# Reading a Helical Binder Against a HipA N-Terminal Subdomain

The surface covered by this binder is a mixed one: a greasy patch of strand and loop residues at one end, a tryptophan and tyrosine on a helix at the other, and polar and charged groups between and around them. It belongs to a HipA N-terminal subdomain 1 domain-containing protein from Burkholderiales. The binder is an 85-residue helical miniprotein.

Target sequence: MNERVLQAYINDVLIGTLHEANGLWGFQYSHAWLENPNCYALSPHLPLTPNLVMDGATQRPVQWYFDNLLPEEGQRSLLAADAKIDRADAFGLLAYSGHATVFGN

Starting binder sequence: ESPRMIFAKIMARIFKRLLREWKRTGDEEVLRLAVEEYDHMRETFKNDPEILEEIRRLLEEDPELFRAFQEELPEYRREERRRRQ

Predicted structure:
């Protein structure tokens, strides 16, 4: 099985771990983030839970949220060309750009 | 730029994407998603007036779009309450 994994940080705090295998994304908040008294959900569809939130065939809240971190339109195409990756490969673009691994940086 | 401001701008961007899709399609499910994002954004930053002001500024960059949402919102809320009864 060929799984891709990224760590998501805000400043020095690990927010969670992003996974992708065969086009299905998953996200799990870190223990440290969930115990943070000032924590909040990244999205109303990524609730604060210790469990892995998994995309399915019809509902894809994980992929949808993280895809929105990427540039839109022409800038996304330039990024994809630079990375030599299909612009539809959002996970690959996040990995290449480094932005999904650090929020606020 | 603070981490909270960064997240606020992401939430505003997602909300505006949903509103554009809703205007294009009329899809009630897309409107539901937009209302959820709007409510989440306001609740998350309710004690951050500087951030709420920046969110308002970003939404007013597309004033016709946001006004269309604001005009629809009371009827959406009324129908939402009926569905829960």
């Amino acid at each position: 099985m060929n799984e891709r994994v990224l760590q998501a940080y805000i400043n020095d705090v690990l927010i969670g771990t992003l996974h992708e295998a065969n086009g299905l994304w998953g996200f799990q908040y870190s223990h440290a983030w969930l115990e943070n008294p000032n924590c909040y959900a990244l999205s109303p569809h990524l609730p604060l839970t210790p469990n892995l939130v998994m995309d399915g065939a019809t509902q894809r809240p994980v992929q949808w949220y993280f895809d929105n971190l990427l540039p839109e339109e022409g800038q996304r195409s330039l990024l994809a060309a630079d990375a030599k990756i299909d612009r539809a490969d959002a996970f690959g673009l996040l990995a290449y750009s480094g932005h999904a691994t650090v929020f606020g940086n | 730029e603070s981490p909270r401001m960064i997240f606020a701008k992401i939430m505003a961007r997602i909300f505006k994407r949903l509103l554009r899709e809703w205007k294009r399609t009329g899809d009630e499910e897309v409107l539901r998603l937009a209302v959820e994002e709007y409510d989440h954004m306001r609740e998350t930053f309710k004690n951050d007036p500087e951030i709420l002001e920046e969110i308002r500024r970003l939404l007013e960059e597309d004033p016709e779009l946001f006004r269309a949402f604001q005009e629809e919102l009371p009827e959406y809320r009324r129908e939402e309450r009926r569905r829960r009864q």

In the starting model, binder helix 1 did most of the work. Its Phe7 lay against target Ile10, Tyr40, Leu42 and Phe103, its Ile14 met target Trp64, Tyr65 and Asn68, and its Arg17 paired with target Glu72. Helix 2 covered the loop around target Ala41 to His45.

Structures and outcomes alike were computed, not measured: each effect came from setting a structure prediction model's view of one interface beside its view of another. Whether any of these designs binds in reality is unknown. Each round began from the running best, the most favorably predicted design up to that point.

## Round 1: Glu36 to Arg

With the starting design as the running best, the predicted binding outcome for Glu36 to Arg on helix 2 was a large loss, so the starting design stayed in place. Glu36 had rested on target Pro44 and hydrogen-bonded to target His45. The arginine variant gave no reliable pose, so its new contacts cannot be read. Reversing the charge beside His45 probably cost a favorable polar partner.

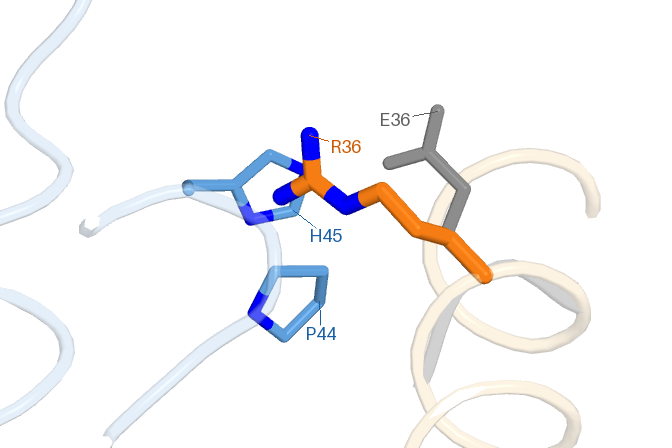
Binder Glu36 (gray) and its replacement Arg (orange), laid onto the earlier design's pose, near target Pro44 and His45 (blue). Dashes in these pictures mark polar contacts in a single prediction; some don't hold up in repeat predictions, and the text doesn't count them.

## Round 2: Ile6 to Ser

The likely effect of Ile6 to Ser, near the start of helix 1, was that binding got neither stronger nor weaker, and the running best was kept. Ile6 had packed against target Gly104, while Ser6 made only slight contact with target Ile10 and Asn11. Binder Phe7 also picked up target Ala41, which may have offset the smaller side chain.

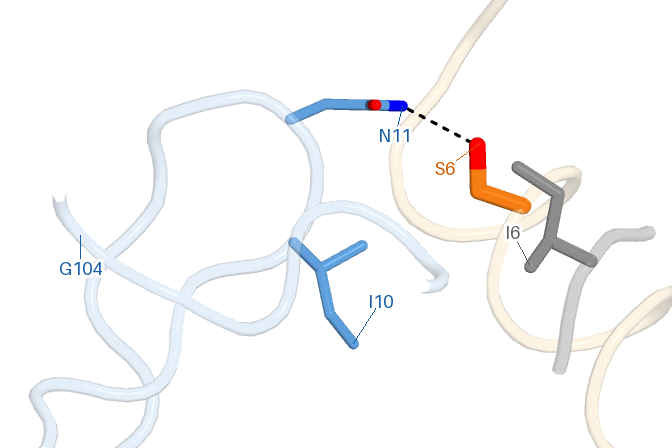
Binder Ile6 to Ser, with target Ile10, Asn11 and Gly104.

## Round 3: Leu33 to Arg

The interaction made by the Leu33 to Arg variant was predicted to gain strength over the running best, and Arg33 was carried forward. On helix 2, Leu33 had packed against target His45. Arg33 let go of that residue and only grazed target Trp64. Such sparse contacts do not explain the gain.

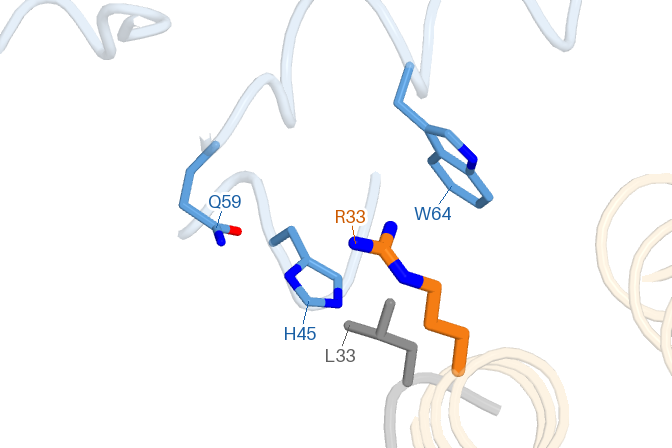
Binder Leu33 to Arg, with target His45, Gln59 and Trp64.

## Round 4: Ile6 to Lys, Phe7 to Leu and Phe45 to His

The predicted binding outcome for these three substitutions together was a gain over the running best, and all three were carried forward. Ile6 had packed on target Ile10 and Gly104; Lys6 lay along target Ile10 and Asn11 and hydrogen-bonded to Asn11. Leu7 kept Phe7's contacts with target Ile10, Tyr40 and Leu42 and added Trp33 and Phe103. On helix 2, Phe45 had no steady contact, whereas His45 of the binder packed on target Tyr40.

The added polar and nonpolar contacts plausibly helped, but the round does not show which substitution mattered most.

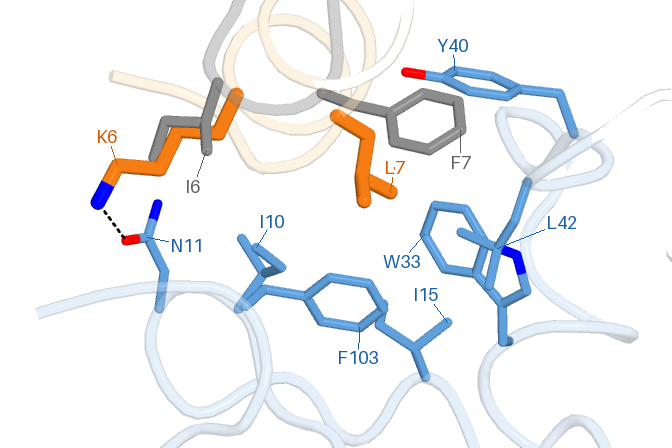
Binder Phe7 to Leu and Ile6 to Lys, with target Ile10, Asn11, Ile15, Trp33, Tyr40, Leu42 and Phe103.

## Round 5: Pro3 to Ile

The likely effect of Pro3 to Ile was that binding got neither stronger nor weaker, so Pro3 remained in the running best. Pro3, at the start of helix 1, had packed on target Ile10 and Val13. Ile3 kept both and added target Asn11 and Trp33, but the backbone hydrogen bond from binder Ala8 to target Tyr40 disappeared. The extra nonpolar contact may have been balanced by that loss.

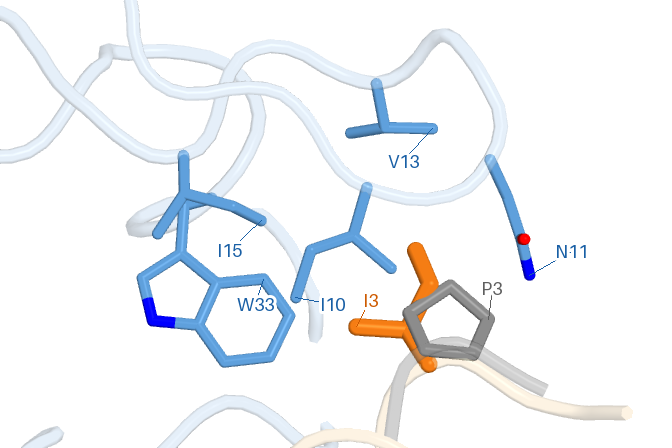
Binder Pro3 to Ile, with target Ile10, Asn11, Val13, Ile15 and Trp33.

## Round 6: Ile14 to Gln

The interaction made by the Ile14 to Gln variant was predicted to keep the strength of the running best, which was left unchanged. Ile14, midway along helix 1, had packed on target Trp64, Tyr65 and Asn68. Gln14 touched the same three and added a hydrogen bond to the backbone of Tyr65. That polar contact may have made up for a less greasy side chain.

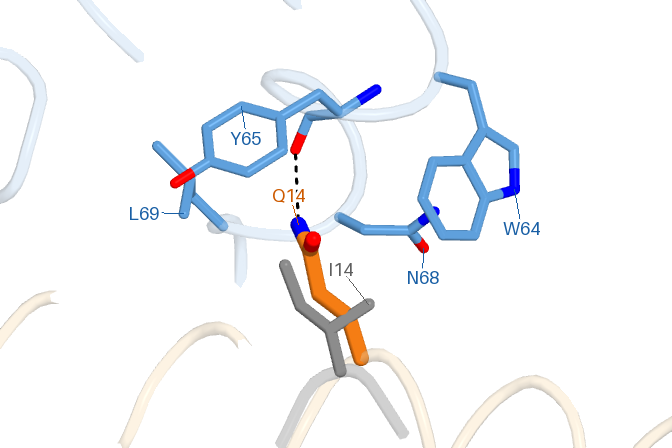
Binder Ile14 to Gln, with target Trp64, Tyr65, Asn68 and Leu69.

## Round 7: Pro3 to Ala, Lys6 to Gln and Arg17 to His

The predicted binding outcome for this trio, against the running best, was a large loss, and none of it was kept. Ala3 held target Val13 but not Ile10. Gln6 held target Ile10 but gave up the packing and hydrogen bond with Asn11. Arg17 had hydrogen-bonded to the backbone of target Asn68 and Leu70 and formed a salt bridge with target Glu72; His17 only packed on Glu72.

Losing that charge pairing is a likely contributor, though the three effects cannot be separated.

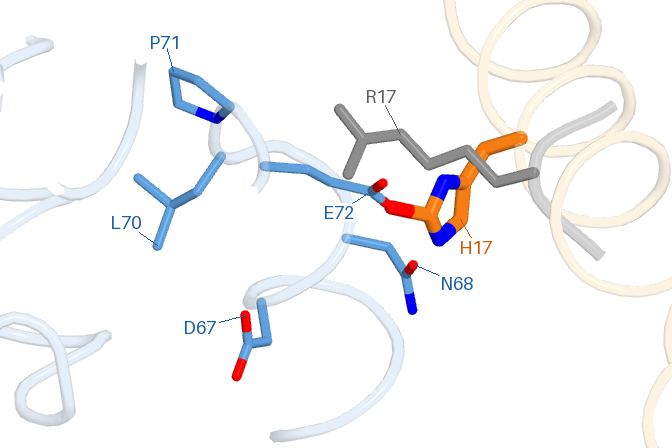
Binder Arg17 to His, with target Asp67, Asn68, Leu70, Pro71 and Glu72.

## Round 8: Pro3 to Lys, Arg33 to Gln and Glu37 to Ala

The likely effect of these three substitutions was that binding got much weaker, and the running best stood. Before the change, Pro3 packed on target Ile10 and Val13, Arg33 on target Trp64, and Glu37 lightly touched target Ser43 and Pro44. The variant gave no dependable pose, so the contacts cannot say which substitution did the damage. A charged lysine facing nonpolar Ile10 and Val13 is one possible cause.

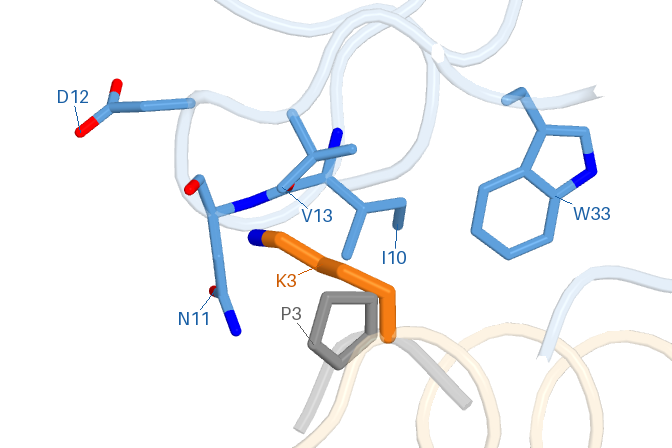
Binder Pro3 to Lys, laid onto the earlier design's pose, with target Ile10, Asn11, Asp12, Val13 and Trp33.

## Round 9: Glu71 to Arg

The interaction made by the Glu71 to Arg variant was predicted to keep the strength of the running best, and Glu71 stayed. This residue sits on helix 4, and neither side chain had a steady contact with the target. With nothing nearby to meet, even a reversed charge would be expected to matter little.

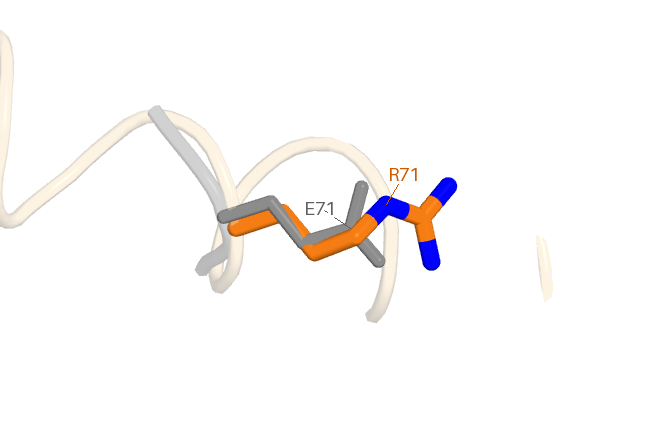
Binder Glu71 to Arg, with no target residue close enough to be drawn.

## Round 10: Ile10 to Leu

The predicted binding outcome for Ile10 to Leu, with the running best as the point of comparison, was a loss, so Ile10 was retained. Both side chains packed on target Phe103 from helix 1. The visible difference lay elsewhere: binder Ile14 no longer packed on target Asn68. The two residues are equally greasy but differently branched, so a small change in fit is a possible reason.

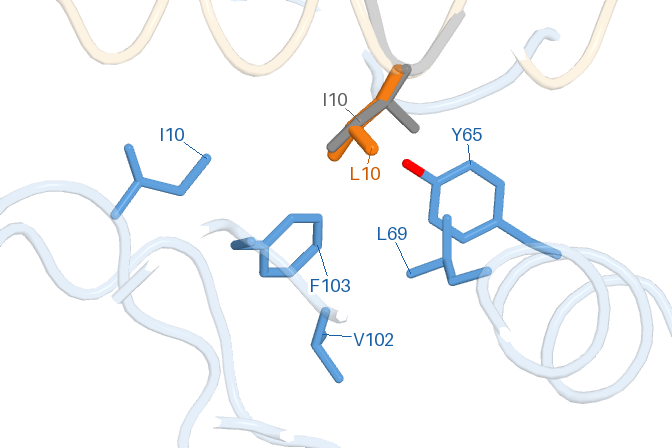
Binder Ile10 to Leu, with target Ile10, Tyr65, Leu69, Val102 and Phe103.

## Round 11: Leu7 to Val, Ile14 to Leu and Arg20 to His

The likely effect of this trio was that binding got much weaker, and it was set aside. Leu7 had touched target Ile10, Trp33, Tyr40, Leu42 and Phe103; the shorter Val7 reached only Tyr40. Leu14 kept target Tyr65 and Asn68 but not Trp64. Arg20 had formed a salt bridge with target Glu72, and His20 found no steady partner.

The shrinkage at position 7 probably contributed, but the round cannot apportion the blame.

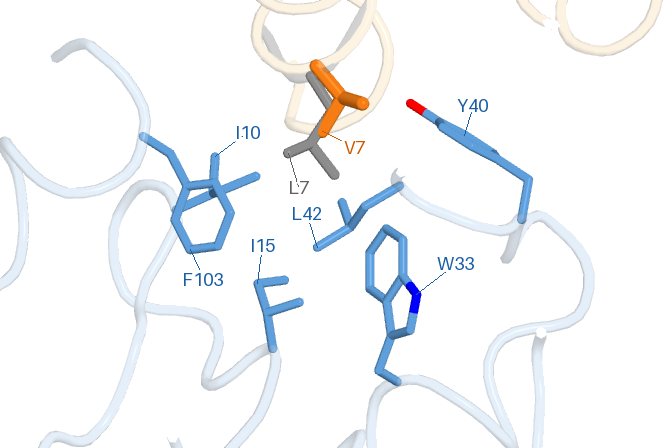
Binder Leu7 to Val, with target Ile10, Ile15, Trp33, Tyr40, Leu42 and Phe103.

## Round 12: Ser2 to Asp, Ile14 to Val and Glu36 to Met

The interaction made by this triple variant was predicted to lose strength against the running best, which was kept. Ser2 had brushed target Asn11, and Asp2 made no steady contact. Val14 held only target Tyr65 of Ile14's three partners. Met36 packed on target Pro44 and His45 but lost Glu36's hydrogen bond to His45. Elsewhere, the salt bridge from binder Arg17 to target Glu72 also vanished.

The smaller side chain at position 14 may have played a part; the contributions remain tangled.

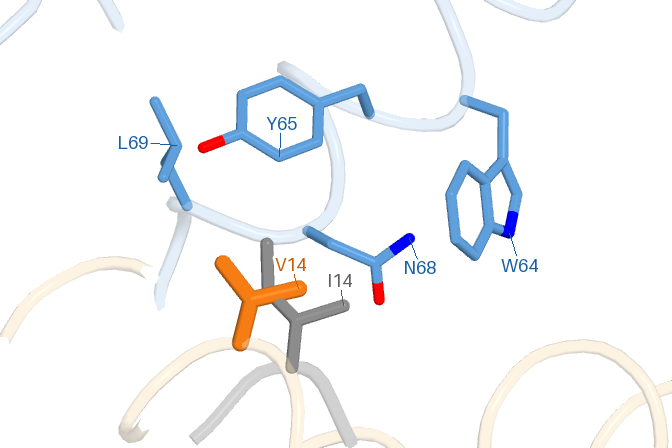
Binder Ile14 to Val, with target Trp64, Tyr65, Asn68 and Leu69.

## Round 13: Arg20 to Pro

The predicted binding outcome for Arg20 to Pro was a large loss against the running best, so Arg20 stayed. Within helix 1, Arg20 had formed a salt bridge with target Glu72, and Pro20 had no steady contact. Proline carries no charge to pair with Glu72 and is also a poor fit inside a helix, which together probably account for the result.

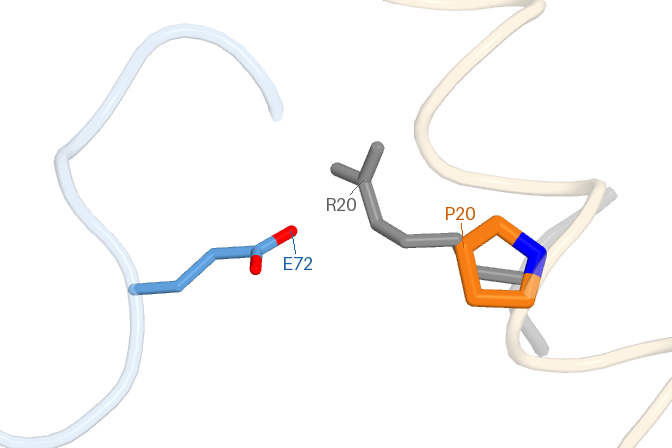
Binder Arg20 to Pro, with target Glu72.

## Round 14: Pro3 to Ile, Lys6 to Val and Arg33 to Leu

The likely effect of these three substitutions was that binding got neither stronger nor weaker, and the running best was unchanged. Ile3 kept target Ile10 and Val13 and added Trp33. Val6 swapped Lys6's hydrogen bond and packing with target Asn11 for contact with target Asn105, while still touching Ile10. Leu33 left target Trp64 and lightly touched His45. Nonpolar gains may have balanced polar losses.

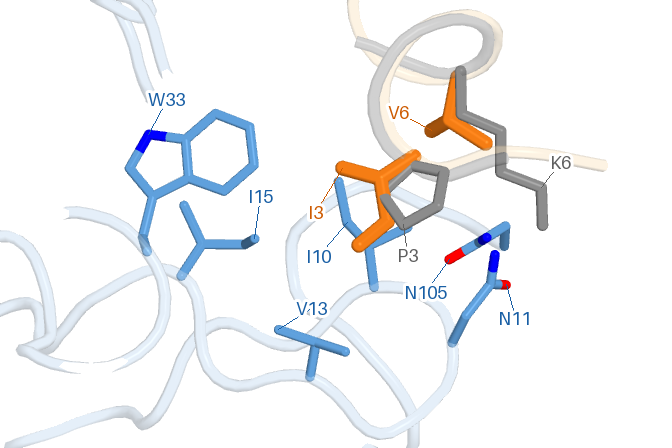
Binder Pro3 to Ile and Lys6 to Val, with target Ile10, Asn11, Val13, Ile15, Trp33 and Asn105.

## Round 15: Leu7 to Lys

The interaction made by the Leu7 to Lys variant was predicted to lose a great deal of strength against the running best, and Leu7 was retained. Leu7 had sat among target Ile10, Trp33, Tyr40, Leu42 and Phe103. No trustworthy pose emerged for Lys7. A positive charge is probably poorly suited to such a largely nonpolar setting.

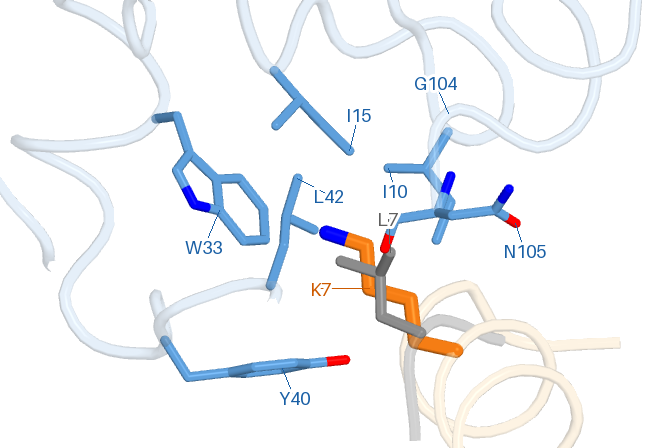
Binder Leu7 to Lys, with target Ile10, Ile15, Trp33, Tyr40, Leu42, Gly104 and Asn105.

## Round 16: Pro3 to Gly

The predicted binding outcome for Pro3 to Gly, beside the running best, was a wash, and Pro3 stayed. Gly3, with no side chain to pack, only skimmed target Ile10, Asn11 and Tyr40. Binder Arg4 also lost contacts with target Asn38 and Tyr40, and binder Leu7 lost Trp33. The contacts alone would suggest a loss, so they do not explain this result.

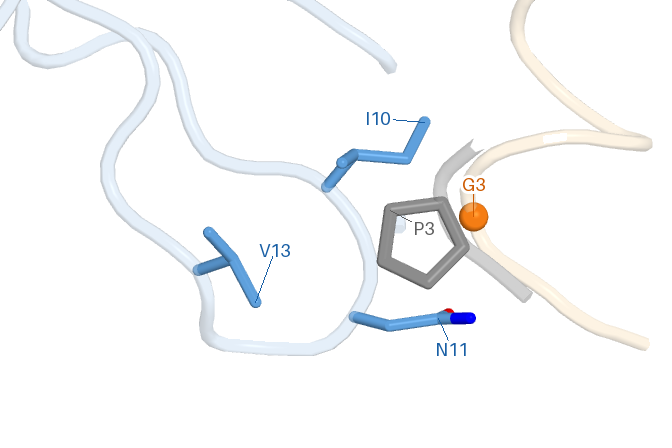
Binder Pro3 to Gly, with target Ile10, Asn11 and Val13.

## Round 17: Glu36 to Arg

This substitution was now tried in the updated running best. Its likely effect was that binding got weaker, and Glu36 was kept. Glu36 had hydrogen-bonded to target His45, whereas Arg36 only brushed Pro44 and His45. Binder Ile14 also lost its packing on target Asn68. As before, losing the polar link to His45 is a reasonable explanation.

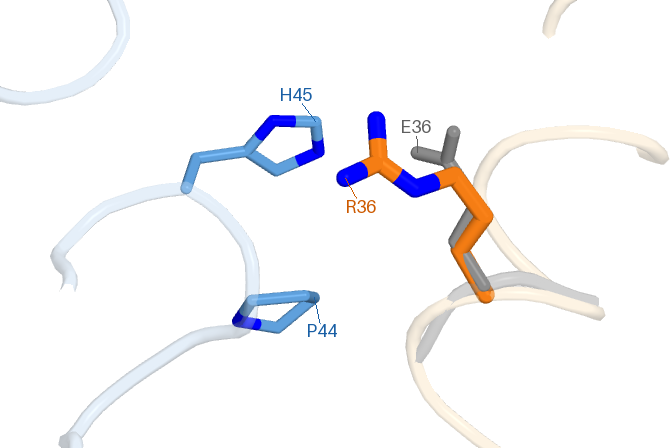
Binder Glu36 to Arg in the updated design, with target Pro44 and His45.

## Round 18: Pro3 to Ala, Thr44 to Val and Asp48 to His

The interaction made by this triple variant was predicted to keep the strength of the running best, which was not replaced. Ala3 still packed on target Ile10 but lost Val13. Val44 packed on target Tyr40 just as Thr44 had, and position 48, in a loop, had no steady contact either way. With the packing at position 44 preserved, little change there would be expected.

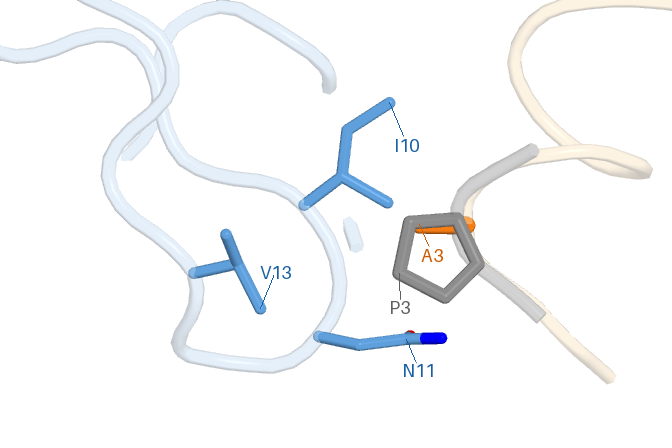
Binder Pro3 to Ala, with target Ile10, Asn11 and Val13.

## Round 19: Ile14 to Tyr, Arg17 to Leu and Leu18 to Lys

The predicted binding outcome for this trio, against the running best, was a large loss, and it was not adopted. Ile14 had packed on target Trp64, Tyr65 and Asn68, Arg17 had paired with target Glu72, and Leu18 had lain against Trp64. No reliable pose was found for the variant. Leu17 could not keep the charge pairing, a likely contributor, but the three changes cannot be told apart.

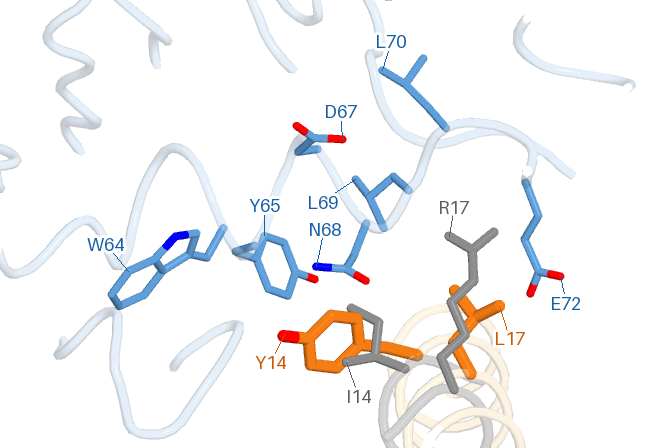
Binder Arg17 to Leu and Ile14 to Tyr, with target Trp64, Tyr65, Asp67, Asn68, Leu69, Leu70 and Glu72.

## The Overall Best Design

The design that emerged from round 4 was never displaced. It differs from the start by Ile6 to Lys, Phe7 to Leu, Leu33 to Arg and Phe45 to His, and its predicted binding was far stronger than the starting design's.

Final binder sequence: ESPRMKLAKIMARIFKRLLREWKRTGDEEVLRRAVEEYDHMRETHKNDPEILEEIRRLLEEDPELFRAFQEELPEYRREERRRRQ

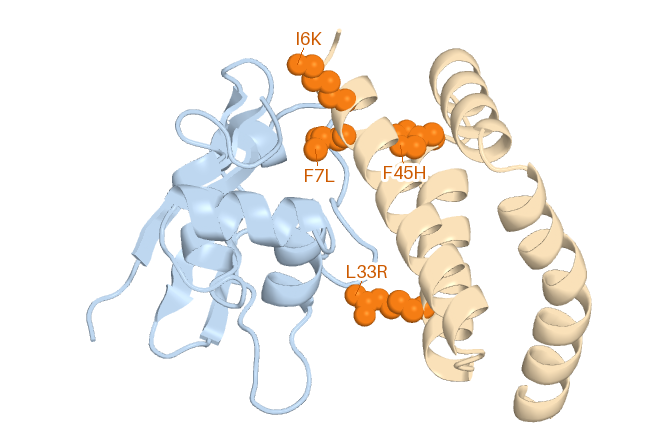
The whole final complex, with the target in pale blue, the binder in pale orange and the side chains that differ from the start as orange spheres.

## What This Target Wants From a Binder

The predictions favor a first helix that is greasy where the target is greasy and positively charged where it meets target Glu72. Position 7 is the clearest case. Leucine suits the pocket formed by target Ile10, Trp33, Tyr40, Leu42 and Phe103, and lysine alone was heavily penalized. Valine also appeared in a losing group. Isoleucine is favored over leucine at position 10, though the contacts say little about why.

Position 14 accepts isoleucine or glutamine against target Trp64, Tyr65 and Asn68. Leucine, valine and tyrosine appeared only in losing groups, so their own effects are uncertain. Arginines at 17 and 20 are worth keeping for Glu72: proline at 20 was costly by itself, while the evidence at 17 comes only from groups.

On helix 2, glutamate at 36 is favored beside target His45, since arginine did worse in both backgrounds. Arginine at 33 beat leucine when tested alone, although a later group containing leucine came out even. Lysine at 6 and histidine at 45 arrived in a winning group, so their separate value is unproven.

Position 3 is forgiving: isoleucine and glycine each made little difference, though lysine there appeared in a group that failed. Position 71, far from the target, offers little leverage. Above all, the predictions advise against putting a charge into the greasy pocket, reversing the charge at 36, or placing proline within the first helix at position 20.